# Mutating a nanobody against a head decoration protein

Our target is the head decoration protein from Pseudomonadota: MTVNSVGQNAWVPGVQHDTFIPDQLLSGPLQVVSDTVTILTGSAATYKRGTVLGVITASGKYTLSVATATDGSQVPQAILADDVNATVADTLAGVYLMAEINQNRITFDPSWTLVTLKPALRPFGIFLRDSVQAPAS

Our starting nanobody, numbered sequentially rather than by an antibody scheme: EVQLVESGGGLVQPGRSLTLSCAASGFTVEYELMGWYRQAPGKQRELVAAIPGDRAVYADSVKGRFTISRDNAKNSIYLQMNSLRPEDTALYYCARILYDDDDISYVWGQGTQVTVSS

A model of the two together, with the target as the first chain:
Amino acid sequence: MTVNSVGQNAWVPGVQHDTFIPDQLLSGPLQVVSDTVTILTGSAATYKRGTVLGVITASGKYTLSVATATDGSQVPQAILADDVNATVADTLAGVYLMAEINQNRITFDPSWTLVTLKPALRPFGIFLRDSVQAPAS
Amino acid sequence: EVQLVESGGGLVQPGRSLTLSCAASGFTVEYELMGWYRQAPGKQRELVAAIPGDRAVYADSVKGRFTISRDNAKNSIYLQMNSLRPEDTALYYCARILYDDDDISYVWGQGTQVTVSS
Repeated sequence: MTVNSVGQNAWVPGVQHDTFIPDQLLSGPLQVVSDTVTILTGSAATYKRGTVLGVITASGKYTLSVATATDGSQVPQAILADDVNATVADTLAGVYLMAEINQNRITFDPSWTLVTLKPALRPFGIFLRDSVQAPAS
Repeated sequence: EVQLVESGGGLVQPGRSLTLSCAASGFTVEYELMGWYRQAPGKQRELVAAIPGDRAVYADSVKGRFTISRDNAKNSIYLQMNSLRPEDTALYYCARILYDDDDISYVWGQGTQVTVSS
């Protein structure tokens, strides 16, 4: 029972956010489709869960989607499911291929905006939505 | 009027293959998020395969055995089902998945029955 969500509701403020606060990246009732993919190595290839990725056509490897790229990765088509560090070597990571995604929890290259990213992801069954509205302060 | 008409279901033995077809009318399947779902008796309808963009995605239970494809000239999608198992027995539905105003809706076909048994 209950309040017997013992470790969840009883947890004291000040604990690490990513350890004790429910993950809000996935949103809504769409059946999630995920897979394991290869993340291309690179000196800047440290990505957080929720990073918007594209696929390099020649190799099939995933990297940060940059809207001005010409290698295929300019087409955003996956959301990183777990933090990954690929700075030393190509690295396997989980991605979401179809899902409803909380647009307030994603990370993307500055070449994108939410306005441009929403329609770019929609054909792939990745639907950005506003599941939690931040207070205006 | 938007319609999806499935065909190709039937009774087959385990280990055999079957191809399902879904003909669309009232819209063009090109660039649409199309998929195949199935519903076994007493279970909820579940995704089997979808073809977002030019990329096919699959439920874990069918990876390596099923292939979804799109034929724009025939305005149709297909599901090739290989190595069929008794647990694949279900009513199979073609679907168009729509996302508008943060809501998901579906256009469903009538379904085609697949039965896998000895």

Every structure and binding change here comes from a computer model judging predicted interfaces, not from measurement.

## 1. Positions 33, 104 and 106

We begin with phenylalanine in place of the binder's Leu33 and prolines in place of Ile104 and Tyr106. According to the structural model, these mutations greatly decrease binding.

Leu33, in CDR1, rests against target Met98 and Phe127. The ring keeps both and adds target Leu30 and Gly125, but neither CDR3 proline holds a contact. The nanobody shifts, and although its Asp100 gains a salt bridge to target Arg122, its Arg55 loses hydrogen bonds and its Asp101 approaches the like-charged target Asp130. We cannot single out one mutation.

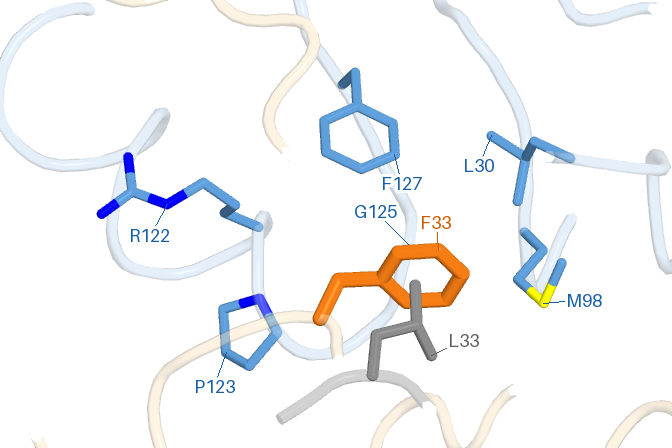
Phenylalanine (orange) in place of Leu33 (gray), with target Met98, Gly125 and Phe127 among the residues in blue. Here and below, any dashes link polar atoms that lie close in one sampled model; the text follows the consensus of the predictions, so the two can differ.

## 2. Position 102

The mutant with glutamine in place of Asp102 is predicted to bind about the same as the parent sequence, our best design so far. Both side chains lie against target Arg129, so the negative charge seems dispensable. We keep aspartate.

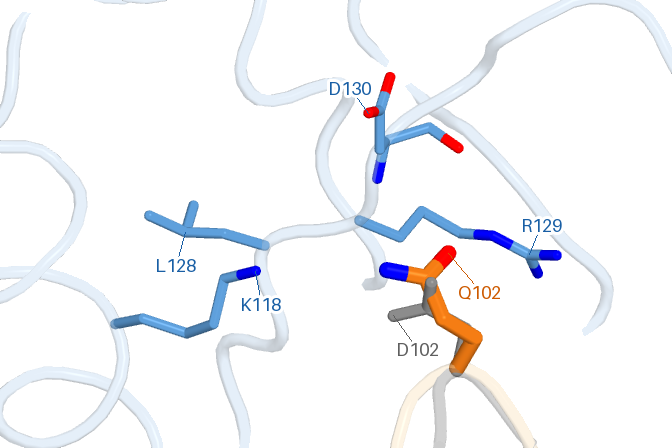
Glutamine in place of Asp102, near target Lys118, Leu128, Arg129 and Asp130.

## 3. Positions 50, 53 and 99

With methionine in place of Ala50, tyrosine in place of Gly53 and isoleucine in place of Tyr99, the model has the target engaged far worse than by the parent sequence.

In the parent, Ala50 touches target Met98, Gly53 makes a backbone hydrogen bond with target Pro123, and Tyr99 lies against target Glu100 and Phe127. The mutant cannot be placed reliably, so crowding in CDR2 and the missing ring are only candidate explanations.

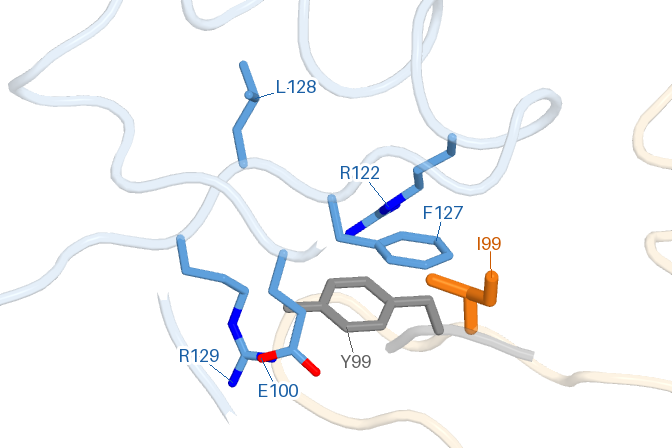
Isoleucine in place of Tyr99, near target Glu100, Arg122 and Phe127.

## 4. Position 57

What glutamate in place of Val57 does to predicted binding is weaken it severely. The valine sits on a hydrophobic patch, target Val33 and Leu97, and with glutamate the model finds no convincing arrangement. Burying a charge there is probably too costly.

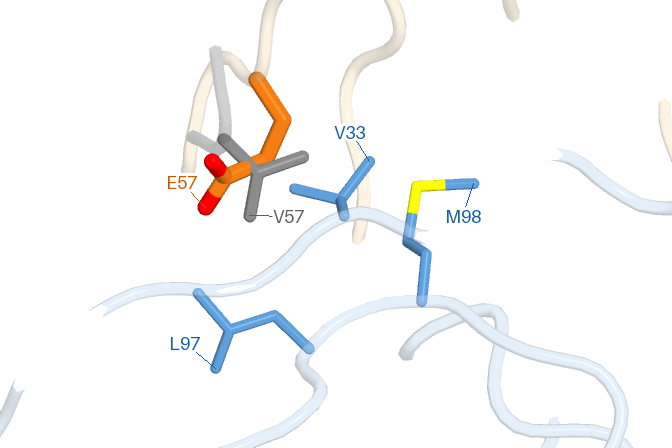
Glutamate in place of Val57, beside target Val33, Leu97 and Met98.

## 5. Positions 32, 57 and 104

Now take aspartate in place of Glu32, isoleucine in place of Val57 and proline in place of Ile104. Applied to the parent sequence, they strongly disfavor modelled binding.

There is no dependable structure to inspect. Glu32 has no lasting contact to lose, and isoleucine keeps position 57 hydrophobic. Proline removes the side chain touching target Leu30 and Glu100 and constrains the loop, making it a suspect, though an unproven one.

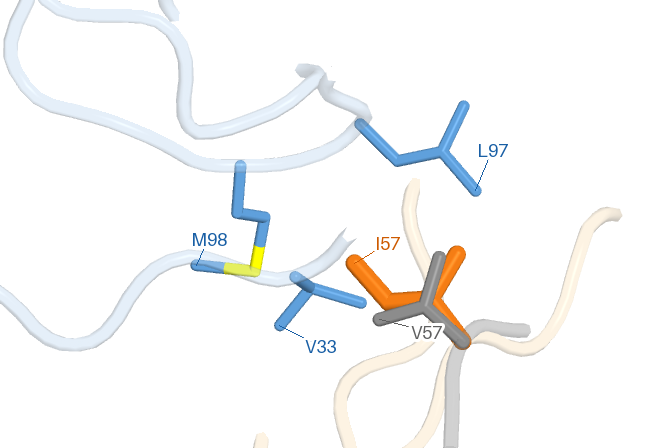
Isoleucine in place of Val57, beside target Val33, Leu97 and Met98.

## 6. Position 30

Here's what serine in place of Glu30 does to this binder: it keeps predicted affinity essentially unchanged. Neither residue makes a persistent contact with the target, which probably explains why. The parent sequence stays.

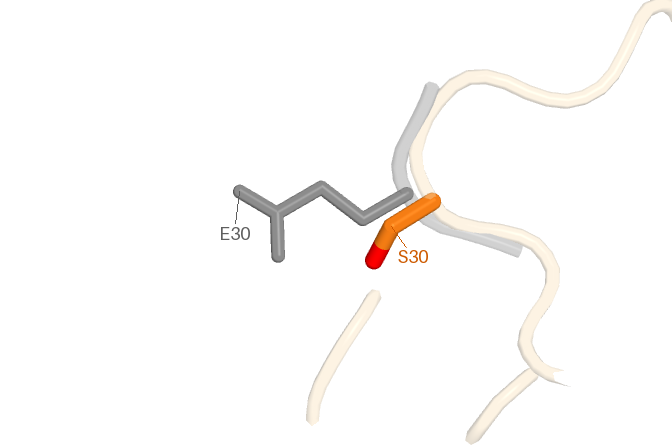
Serine in place of Glu30, with no target residue close enough to draw.

## 7. Positions 52 and 104

According to the structural model, leucines in place of Pro52 and Ile104 leave binding about where it is.

Leu52 keeps proline's contact with target Phe124 and adds Pro123. Leu104 stays on target Leu30 while exchanging Glu100 for Pro29. The binder's Tyr99 gains a backbone hydrogen bond to target Arg122, but Gly53 loses its bond to target Pro123. These trades may cancel, and we do not keep the mutant.

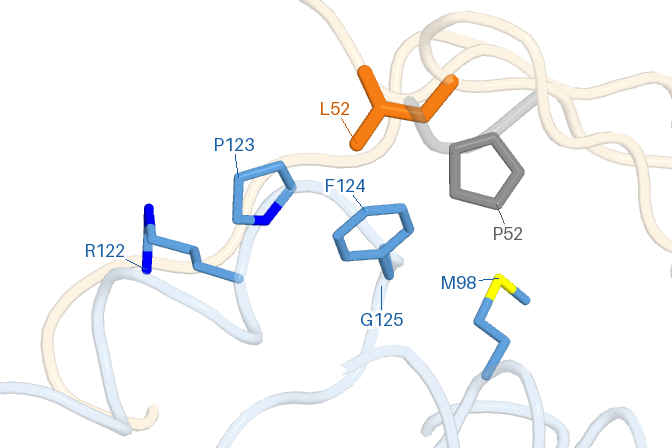
Leucine in place of Pro52, near target Pro123, Phe124 and Gly125.

## 8. Positions 33, 50 and 102

The mutant with serine in place of Leu33, phenylalanine in place of Ala50 and tyrosine in place of Asp102 is computed to be a much weaker binder than the parent sequence.

Leu33 and Ala50 both meet target Met98, while Asp102 meets target Arg129. Serine may give up hydrophobic contact, and phenylalanine may not fit, but without a trustworthy complex we cannot tell.

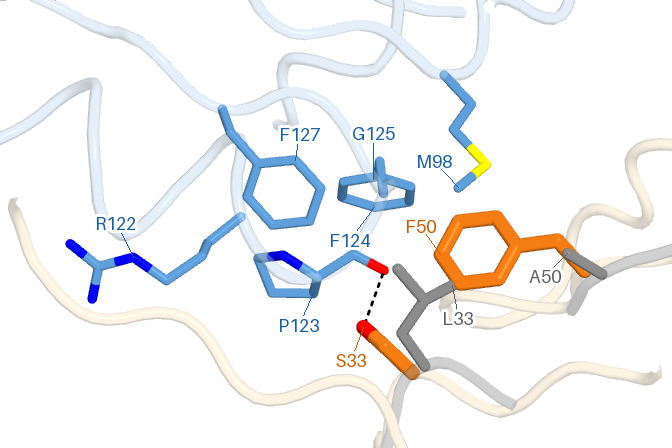
Serine in place of Leu33 and phenylalanine in place of Ala50, near target Met98, Phe124 and Phe127.

## 9. Positions 30, 57 and 104

With serine in place of Glu30, isoleucine in place of Val57 and leucine in place of Ile104, the target is predicted to be engaged better than by the parent sequence.

Isoleucine, one carbon larger than valine, keeps target Val33 and Leu97 and also reaches Met98. Leu104 again covers target Pro29 and Leu30, while Ser30 has no steady partner. The binder's Tyr99 gains hydrogen bonds to target Glu100 and Arg122. Fuller hydrophobic packing plausibly helps, but the credit belongs to the set, which becomes our parent sequence.

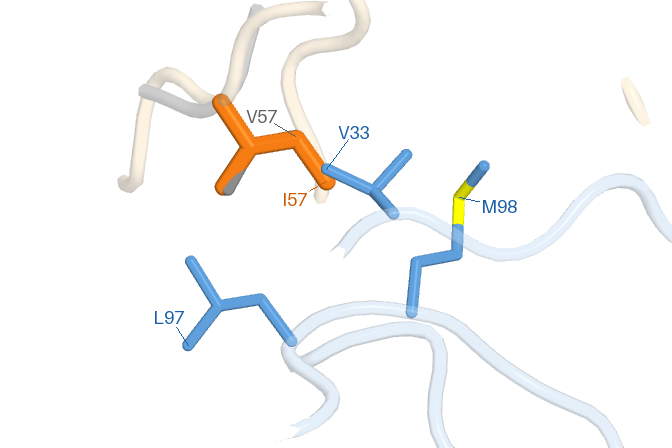
Isoleucine in place of Val57, with target Val33, Leu97 and Met98.

## 10. Positions 33 and 57

What glutamate in place of Leu33 and tryptophan in place of Ile57 do to computed binding is weaken it drastically. The model cannot settle on a complex. One mutation brings charge toward target Met98 and Phe127, the other brings bulk toward target Val33 and Leu97, and either could spoil the fit.

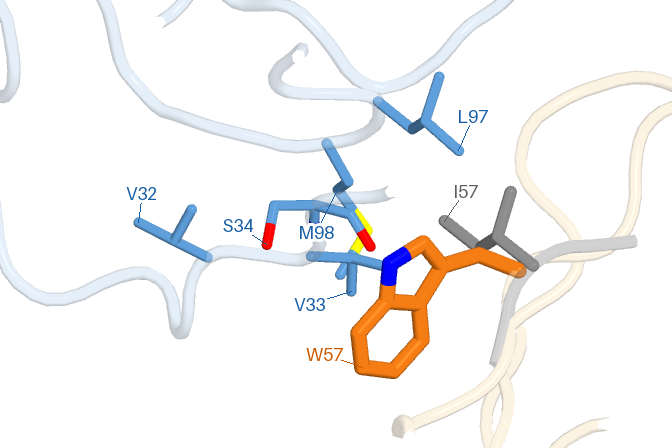
Tryptophan in place of Ile57, laid onto the parent's pose near target Val33, Leu97 and Met98.

## 11. Positions 54 and 56

Applied to the parent sequence, glycines in place of Asp54 and Ala56 favor predicted binding.

The contacts don't explain this: neither position holds the target before or after, and the binder's Ala50 even loses touch with target Met98. Perhaps glycine lets CDR2 bend more comfortably around Arg55. We carry both forward.

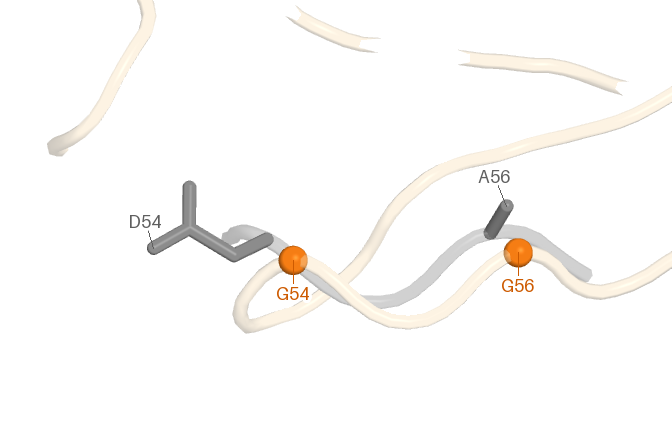
Glycines in place of Asp54 and Ala56, with no target residue near enough to draw.

## 12. Position 33

Here's what isoleucine in place of Leu33 does to this binder: it raises predicted affinity.

The side chain stays on target Phe127 but swaps Met98 for Pro123. Isoleucine is the same size as leucine and branches closer to the backbone, so the gain probably comes from shape. It joins the parent sequence.

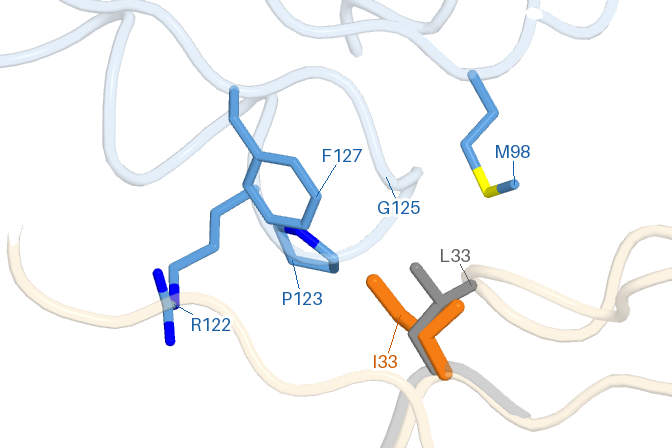
Isoleucine in place of Leu33, near target Met98, Pro123 and Phe127.

## 13. Position 52

According to the structural model, glutamate in place of Pro52 sharply decreases binding. Proline leans on target Phe124, and the mutant has no reliable docking. Since leucine is tolerated here in mutant 7, the trouble is more likely a charge against a nonpolar surface than the loss of proline's rigidity.

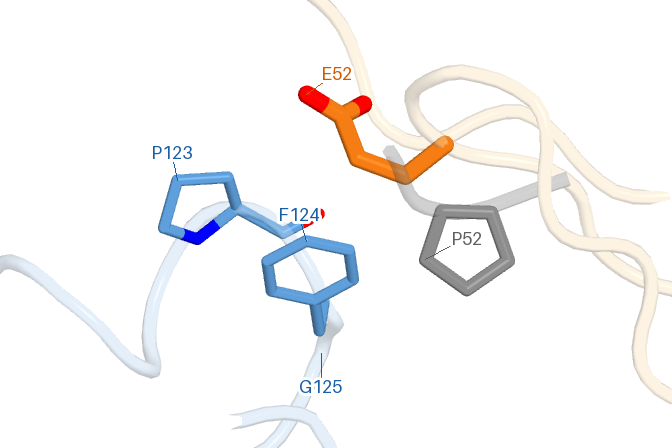
Glutamate in place of Pro52, laid onto the parent's pose beside target Pro123, Phe124 and Gly125.

## 14. Positions 33, 57 and 58

The mutant with valine in place of Ile33, leucine in place of Ile57 and asparagine in place of Tyr58 is expected to be a far weaker binder than the parent sequence.

The shorter valine touches target Pro123 and Gly125 but loses Phe127. Leu57 lets go of target Met98, which the binder's Leu47 now meets. Position 58 only grazes the target either way. Looser packing may be responsible, though no mutation is isolated.

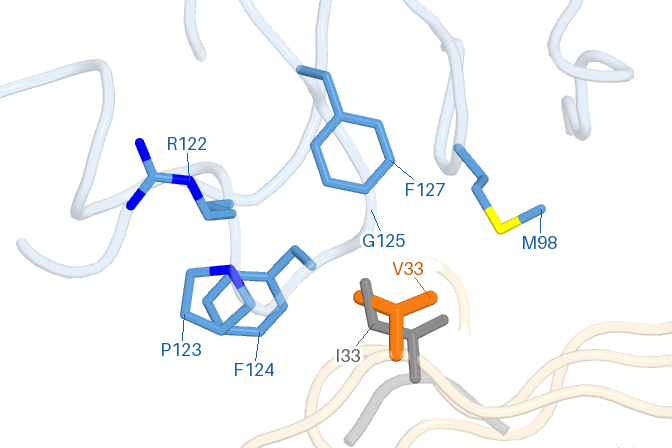
Valine in place of Ile33, near target Pro123, Gly125 and Phe127.

## 15. Position 33

With phenylalanine in place of Ile33, the modelled target is engaged far worse than by the parent sequence.

The ring keeps target Phe127 but leaves Pro123 for Met98 and Gly125. Elsewhere, the binder's Arg55 and Tyr99 lose hydrogen bonds to target Gln77 and Arg122 respectively, and its Ile97 comes off target Met98. The ring appears too bulky to let the rest of the interface sit properly.

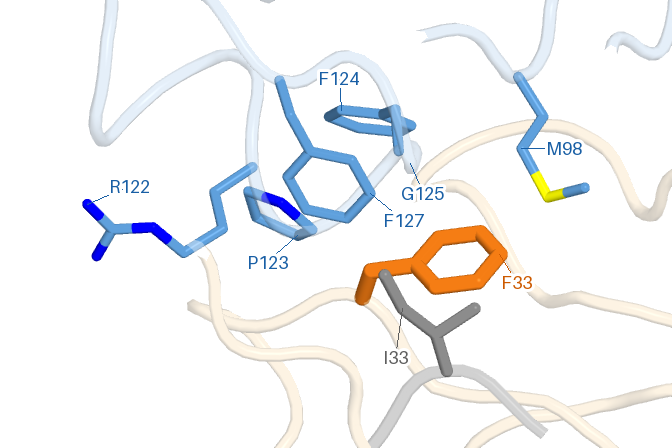
Phenylalanine in place of Ile33, near target Met98, Pro123, Gly125 and Phe127.

## 16. Position 106

What proline in place of Tyr106 does to predicted binding is weaken it greatly.

Tyrosine merely brushes target Leu30, and proline holds no contact. Yet the binder's Tyr99 loses both its hydrogen bond and its packing with target Glu100, and Leu104 slips off target Pro29. Proline probably reshapes CDR3 and displaces these residues.

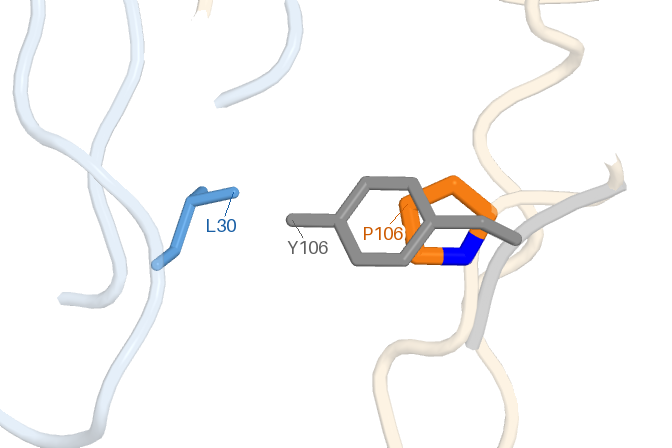
Proline in place of Tyr106, beside target Leu30.

## What this target wants

Our best design is mutant 12, predicted to bind far better than the start. It carries Ser30, Ile33, Gly54, Gly56, Ile57 and Leu104.

Its sequence is: EVQLVESGGGLVQPGRSLTLSCAASGFTVSYEIMGWYRQAPGKQRELVAAIPGGRGIYADSVKGRFTISRDNAKNSIYLQMNSLRPEDTALYYCARILYDDDDLSYVWGQGTQVTVSS

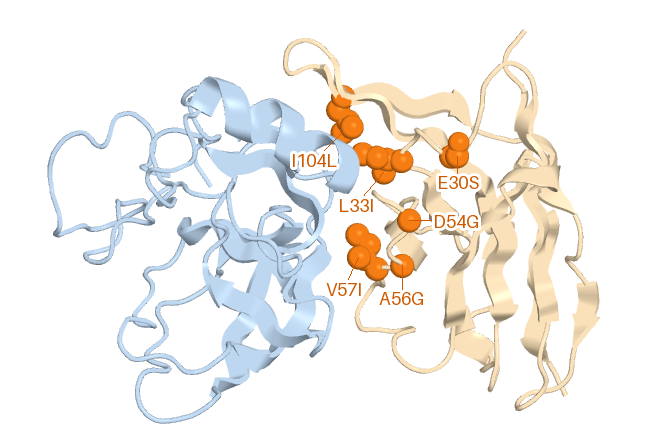
The final complex, with the target pale blue, the binder pale orange and side chains that differ from the start as orange spheres.

The predictions favor medium-sized aliphatic side chains on the target's hydrophobic patches. The clearest case is isoleucine at binder position 33, against target Pro123 and Phe127. Ile57, on target Val33, Leu97 and Met98, and Leu104, on target Pro29 and Leu30, are favored as part of a set. So is the glycine pair flanking Arg55, while position 52 appears to want something nonpolar against target Phe124.

Polar contacts surround this core, though their individual worth is untested. The binder's Leu47, Gly53 and Arg55 hydrogen-bond to target Gln31, Pro123 and Gln77 respectively, and Tyr99 to target Glu100, Arg122 and Arg129. Its Lys63 and Asp100 form salt bridges with target Asp35 and Arg122.

The predictions tolerate serine at binder position 30 and glutamine at 102. They advise against glutamate at 52 or 57, phenylalanine at 33 and proline at 106, where a residue that hardly meets the target seems to support those that do.